Target, diaminopimelate epimerase from Spirochaetota: MGNLMMKFKVEEIHLASRIGSGTLDVLGTPALIGFMEKTASSYAKTLVSQEKTTVGTKIEMEHLKPSKLDDEIEIEIFPENINDKTMFFKITAYCHSEIVGKASHTRAVIDILKFKEKNNLF

Starting binder, a 125-residue nanobody (VHH): DVQLVESGGGLVQPGGSLRLSCAASGRNFSILIIGWFRQAPGKAREFVVAISGLGKTHDAVSLEGRFTISRDNAKNTVYLQINSLRPEDTAVYYCASPLYIYDDSLSKPENYDYWGQGTLVTVSS

Predicted starting complex, target first:
Amino acid sequence: MGNLMMKFKVEEIHLASRIGSGTLDVLGTPALIGFMEKTASSYAKTLVSQEKTTVGTKIEMEHLKPSKLDDEIEIEIFPENINDKTMFFKITAYCHSEIVGKASHTRAVIDILKFKEKNNLF
Amino acid sequence: DVQLVESGGGLVQPGGSLRLSCAASGRNFSILIIGWFRQAPGKAREFVVAISGLGKTHDAVSLEGRFTISRDNAKNTVYLQINSLRPEDTAVYYCASPLYIYDDSLSKPENYDYWGQGTLVTVSS
Repeated sequence: MGNLMMKFKVEEIHLASRIGSGTLDVLGTPALIGFMEKTASSYAKTLVSQEKTTVGTKIEMEHLKPSKLDDEIEIEIFPENINDKTMFFKITAYCHSEIVGKASHTRAVIDILKFKEKNNLF
Repeated sequence: DVQLVESGGGLVQPGGSLRLSCAASGRNFSILIIGWFRQAPGKAREFVVAISGLGKTHDAVSLEGRFTISRDNAKNTVYLQINSLRPEDTAVYYCASPLYIYDDSLSKPENYDYWGQGTLVTVSS
């Protein structure tokens, strides 16, 4: 059991059949990626000043086991190579204490106002 | 499974200084968020300061910069330097660390899962 975790409940909006990423009523791979990035993003926000945030630039994920409606997913992140420009994470997802997914994830540190101006996001 | 042990409390005179320590045991110290809280008799726990894995600090505005936090990853220890001590700084000081990440502030004690036993700081009047 590591530090820096987040819990998620599988809800209907997360099912592959609802997302359109598959036909079965199981946790969709895109939703699991969403849980992973949410966890990494939330930790990364604690590392930067208020005028900054992080944006995801890469994720590679293996979805190893299915999860069902109402299951609880625990996401554990393992920050690596963290600095003021980039952040790298190893990520593991658990359901019923079993590993259901693993990922590598990269985030870039950005200045919020400059990023919004550069990309016309008002 | 993080264990936190505070030390360095004691009796001091107004205007003095103290350095509190929070020794952490367990894995992944370098990525831990460590916060300091204090609780005076009859008062709610008050956020003092927190430090993240890269050493970014998050201070309570009302403490006027008298509290400085630092970390030494080689010793798995976070330090709280308290300067210009005042009688109102008398409190039990706790270090704490979250297991779970929440979207909201590091200043909320309910977002911290691991707590030390506390160390008493008494500033004589």

The site comprised the target's N-terminal segment (M1 to K7), a helix bearing Y43, T46 and L47, and the stretch from P79 to D84. The nanobody's CDR3 paired with the backbone of the N-terminal segment, while CDR1 and CDR2 covered the helix and its surroundings.

All structures and substitution effects were computed, not measured. Numbering is sequential along each chain, and residues not marked as the target's belong to the binder. The reference was the best design at each point, initially the starting nanobody.

## Mutant 1

Given R27→Q + G53→R + Y100→A, the mutant was expected to fall far short of the reference in binding. R27 had hydrogen-bonded to the backbone of target M1, and Y100 had contacted target M5, K7 and E74. G53 lay near target Y43 and L47, where arginine may not fit. The mutant could not be placed reliably, leaving the cause unresolved, and it was dropped.

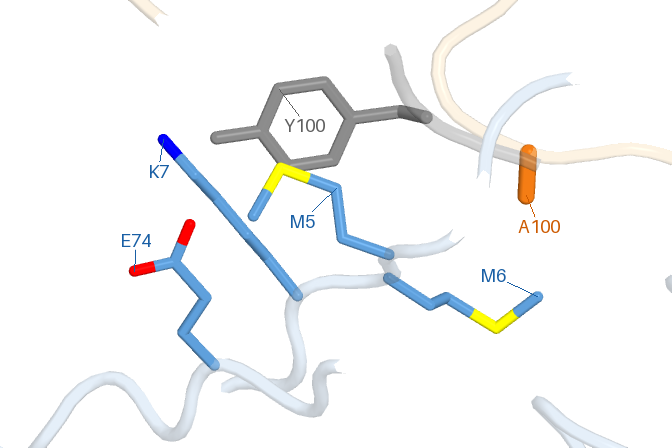
Y100→A near target M5, M6, K7 and E74, with the old side chain gray, the new one orange and target residues blue. Here and below, any dashes link polar atoms that lie close in one sampled model; the text goes by what most predictions agree on, which may be fewer bonds.

## Mutant 2

Relative to the reference, I31→T + L54→R + D113→G made the predicted interaction stronger. T31 kept the backbone hydrogen bond to target Y43 and contact with P79, but lost target L4. R54 retained leucine's contacts with target L47, I82 and N83 and also reached D84, whose negative charge plausibly suited arginine. Position 113 made no lasting contact, while Y102 newly engaged target M6 and K7. All three substitutions were carried forward.

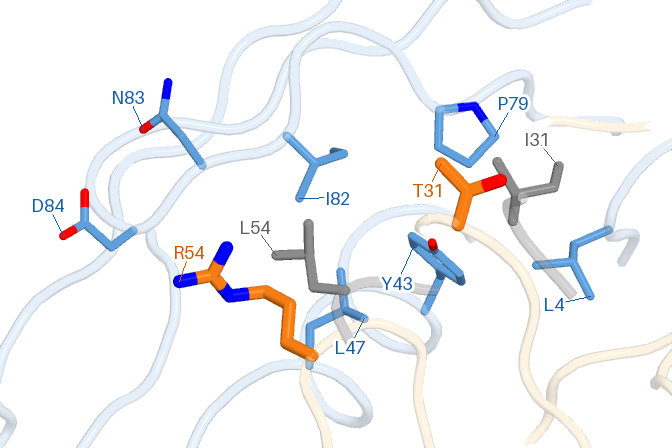
L54→R and I31→T with target L4, Y43, L47, P79 and I82 to D84.

## Mutant 3

With S52→A + G53→A + H58→F + P109→E, binding was predicted to improve. A52 rested against target T46, giving up serine's hydrogen bond to that residue's backbone, and F58 met it more fully than histidine had. A53 only grazed the helix, and position 109 stayed out of steady contact. Nonpolar cover for the threonine's methyl group may have helped, although no substitution was isolated. This mutant became the reference.

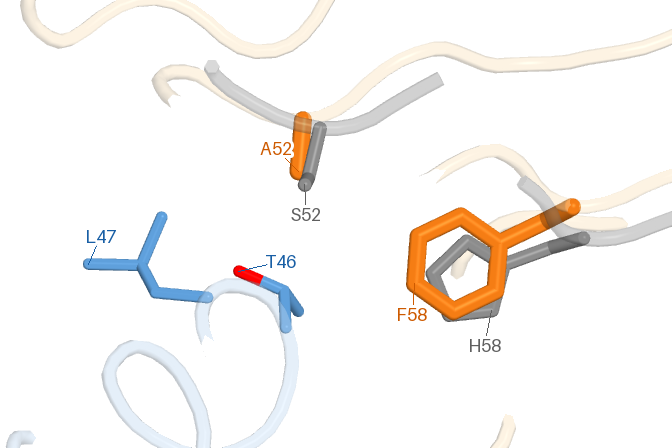
S52→A and H58→F beside target T46 and L47.

## Mutant 4

For T31→V + F58→Y + Y102→G, the prediction was greatly weakened binding. V31 preserved threonine's contacts, but the more polar Y58 hardly reached target T46. Replacing Y102 removed a hydrogen bond to the backbone of target K7 and most contact with target M6. Losses at either position could have contributed, and the reference stood.

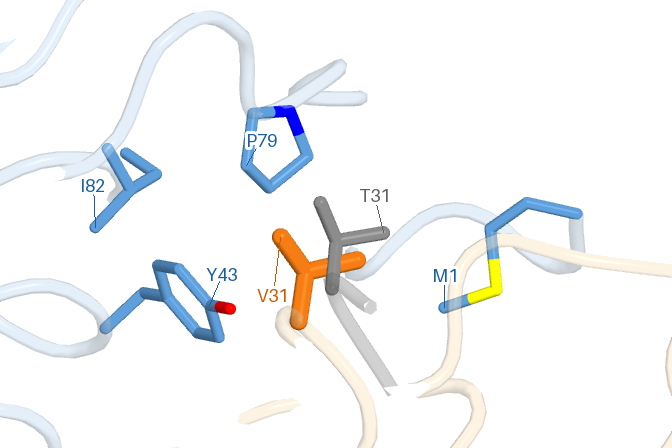
T31→V with target M1, Y43, P79 and I82.

## Mutant 5

Given I101→V, binding was expected to fall well below that of the reference. Valine, one carbon smaller, still lay against target L4, S42 and Y43 and kept the backbone pairing with target M5. Y114 even gained a hydrogen bond to the backbone of target G2. The contacts did not explain the decline, and I101 was retained.

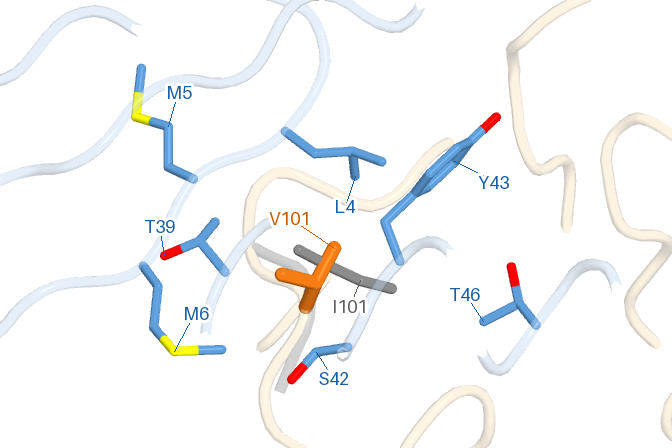
I101→V among target L4, M5, S42 and Y43.

## Mutant 6

Relative to the reference, R27→W + I33→F + K56→F + P98→F made the modelled interaction much weaker. R27 and K56 had hydrogen-bonded to the target backbone at M1 and V48, respectively. I33 had rested on target Y43 and T46, and P98 had skimmed target N3 and L4. Four aromatic side chains may have crowded the interface, but no dependable binding arrangement emerged to show this. None was kept.

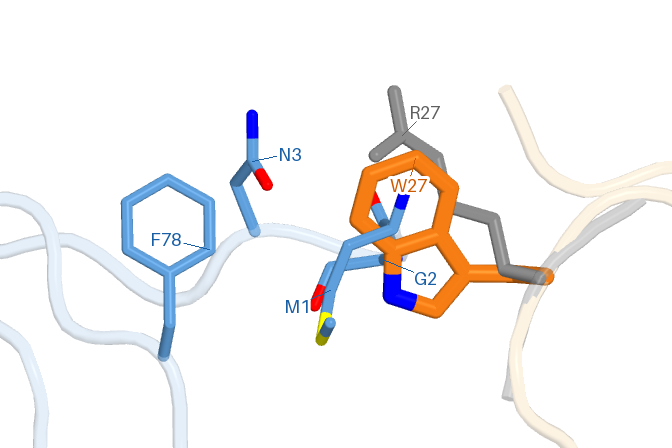
R27→W, overlaid on the earlier design's pose, near target M1, G2, N3 and F78.

## Mutant 7

With A53→G + R54→L + L99→R + Y102→G, binding was predicted to be compromised. L54 touched only target L47, losing I82, N83 and the salt bridge R54 had formed with target D84. G102 again lost its hold on target M6 and K7. R99 preserved the contacts with target M5, and position 53 remained peripheral. Positions 54 and 102 were thus the likelier causes, and the reference was unchanged.

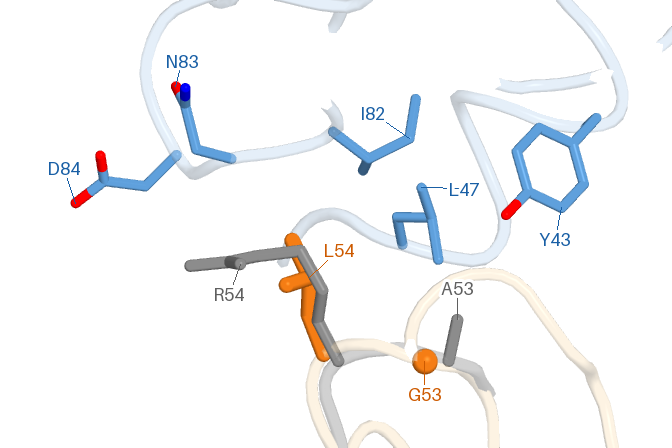
R54→L and A53→G with target Y43, L47, I82, N83 and D84.

## Mutant 8

For P98→L, the prediction was improved binding. Proline had only brushed target N3 and L4, whereas leucine settled against target L4. Its longer aliphatic side chain probably extended the hydrophobic contact beside the backbone pairing. L98 entered the reference.

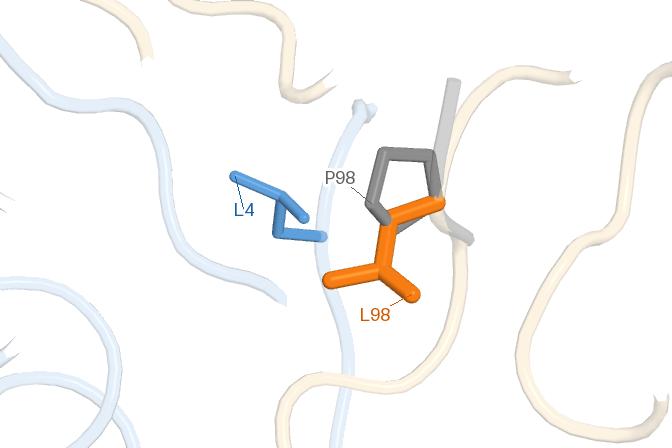
P98→L beside target L4.

## Mutant 9

Given I101→V, now alongside L98, the mutant was expected to surpass the reference. V101 kept its contact with target L4 and backbone bond to M5, but withdrew from target S42 and Y43. L99 gained target N3, while L98 loosened from target L4.

The same substitution had fared very poorly with P98, so its effect evidently depended on position 98. The loop may have seated differently, although the contacts gave no clear reason for a gain. V101 was carried forward.

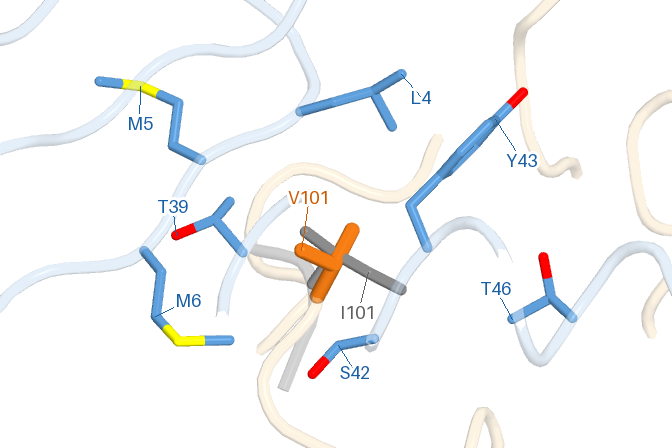
I101→V with target L4, M5, M6, S42 and Y43.

## Mutant 10

Relative to the reference, Y102→G alone made the computed interaction far weaker. The hydrogen bond to the backbone of target K7 disappeared, and only glancing contact with target M6 and S42 was seen. Glycine probably both removed packing surface and loosened CDR3, which may also have hurt mutants 4 and 7. Y102 was retained.

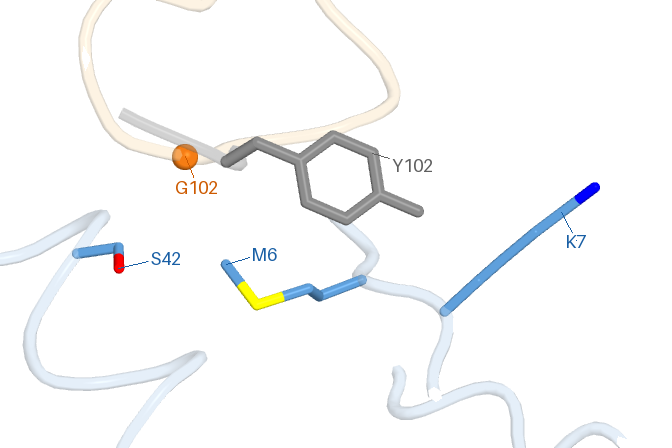
Y102→G near target M6, K7 and S42.

## Mutant 11

With R54→F, binding was predicted to suffer. Phenylalanine lay against target L47, I82 and N83, but could not reproduce arginine's hydrogen bond to the backbone of target I82 or its salt bridge to target D84. Together with the leucine variants, this suggested that the loop favored charge pairing over hydrophobic bulk alone. R54 stayed.

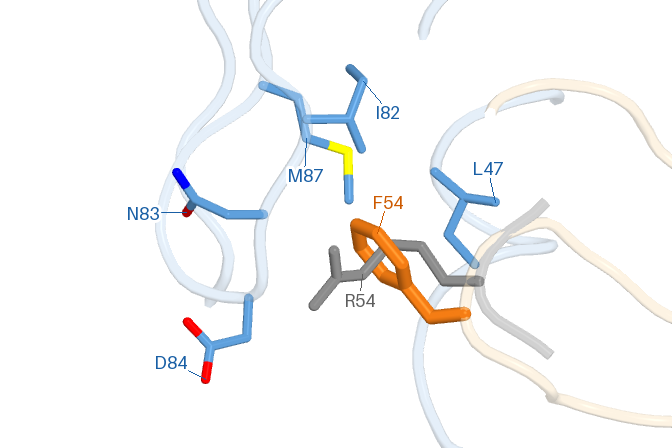
R54→F with target L47, I82, N83 and D84.

## Mutant 12

For I33→Y, the prediction was sharply weakened binding. Isoleucine had fitted against target Y43 and T46, whereas the mutant had no well-defined placement. As with the phenylalanine in mutant 6, an aromatic ring may have been too large for the space against the helix. The substitution was discarded.

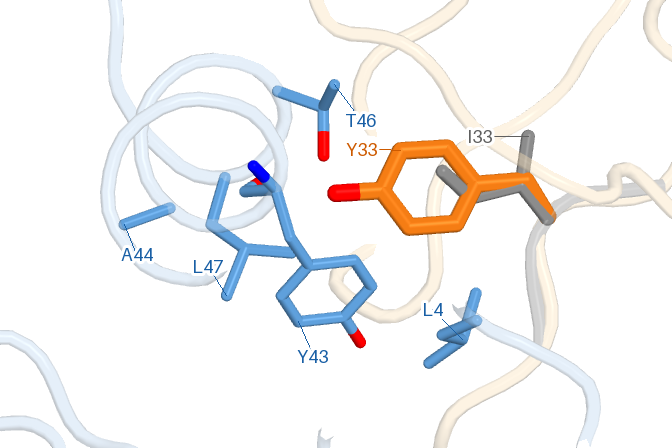
I33→Y, overlaid on the earlier design's pose, near target Y43, T46 and L47.

## Mutant 13

Given L98→F + L99→I + Y114→F, the mutant was expected to bind far less well than the reference. The β-branched I99 kept its packing and backbone bond with target M5 but lost target N3. Positions 98 and 114 made only faint contact with the target's N-terminus before and after. These modest changes did not account for so large a decline, and the reference stood.

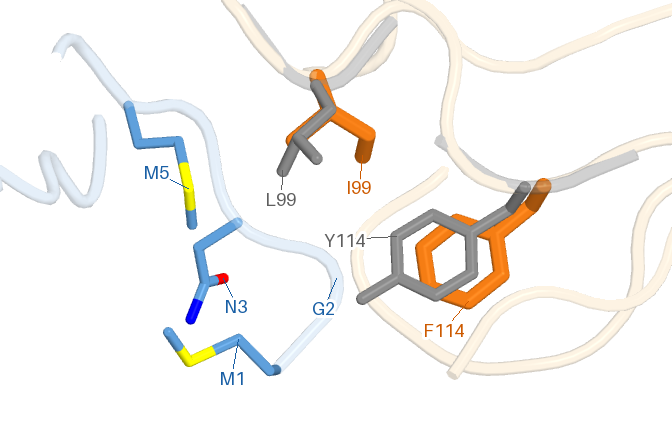
L99→I and Y114→F with target M1, G2, N3 and M5.

## Mutant 14

Relative to the reference, N28→L + K56→L + Y102→E made the predicted interaction much weaker. L28 came just within reach of target P79. L56 exchanged lysine's hydrogen bond to the backbone of target V48 for packing along target L47 to S49. E102 kept contact with target M6 and the bond to K7. The lost bond at 56, or a charge beside nonpolar methionine, may have been costly. None was adopted.

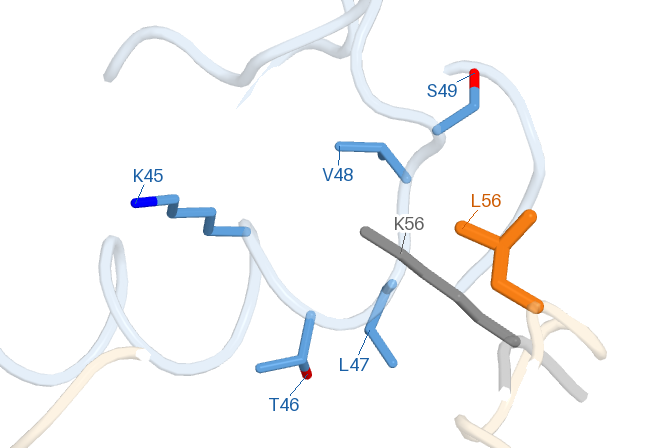
K56→L beside target K45 to S49.

## Mutant 15

With V101→P, binding was predicted to be severely compromised. Proline touched target M6 and Y43 as well as L4, but the backbone hydrogen bond to target M5 vanished, as did the bond from R54 to target I82. Proline lacks an amide hydrogen and constrains the chain, so disrupted pairing probably outweighed the added packing. V101 was retained.

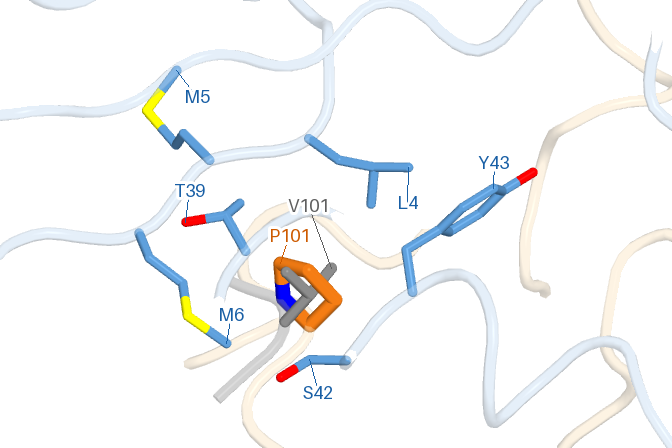
V101→P among target L4, M5, M6 and Y43.

## Final design and target preferences

Mutant 9 was the best design overall, with far better predicted binding than the start: DVQLVESGGGLVQPGGSLRLSCAASGRNFSTLIIGWFRQAPGKAREFVVAIAARGKTFDAVSLEGRFTISRDNAKNTVYLQINSLRPEDTAVYYCASLLYVYDDSLSKEENYGYWGQGTLVTVSS

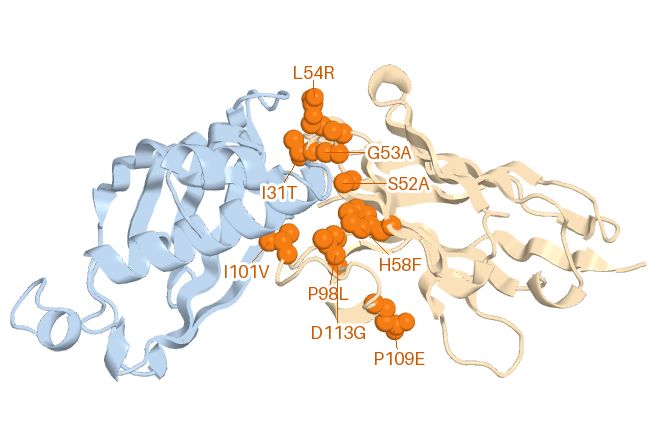
The final complex, with the target pale blue, the binder pale orange and side chains that differ from the start as orange spheres.

The predictions favored a CDR3 paired with the backbone of target M5 through positions 99 and 101, with Y100 against target M5 and K7, and Y102 engaging target M6 and K7. Aliphatic residues suited 98, 99 and 101, but valine at 101 was preferred only alongside L98.

At the target helix, they favored a backbone hydrogen bond from 31 to target Y43 and a compact hydrophobic residue at 33. Alanine at 52 and phenylalanine at 58 covered target T46, and lysine at 56 bonded to target V48, although none of these three was tested alone. Position 54 was best served by arginine, which combined packing with a salt bridge to target D84.

The predictions argued against aromatic bulk at 33, a purely hydrophobic side chain at 54, proline at 101 and glycine at 102.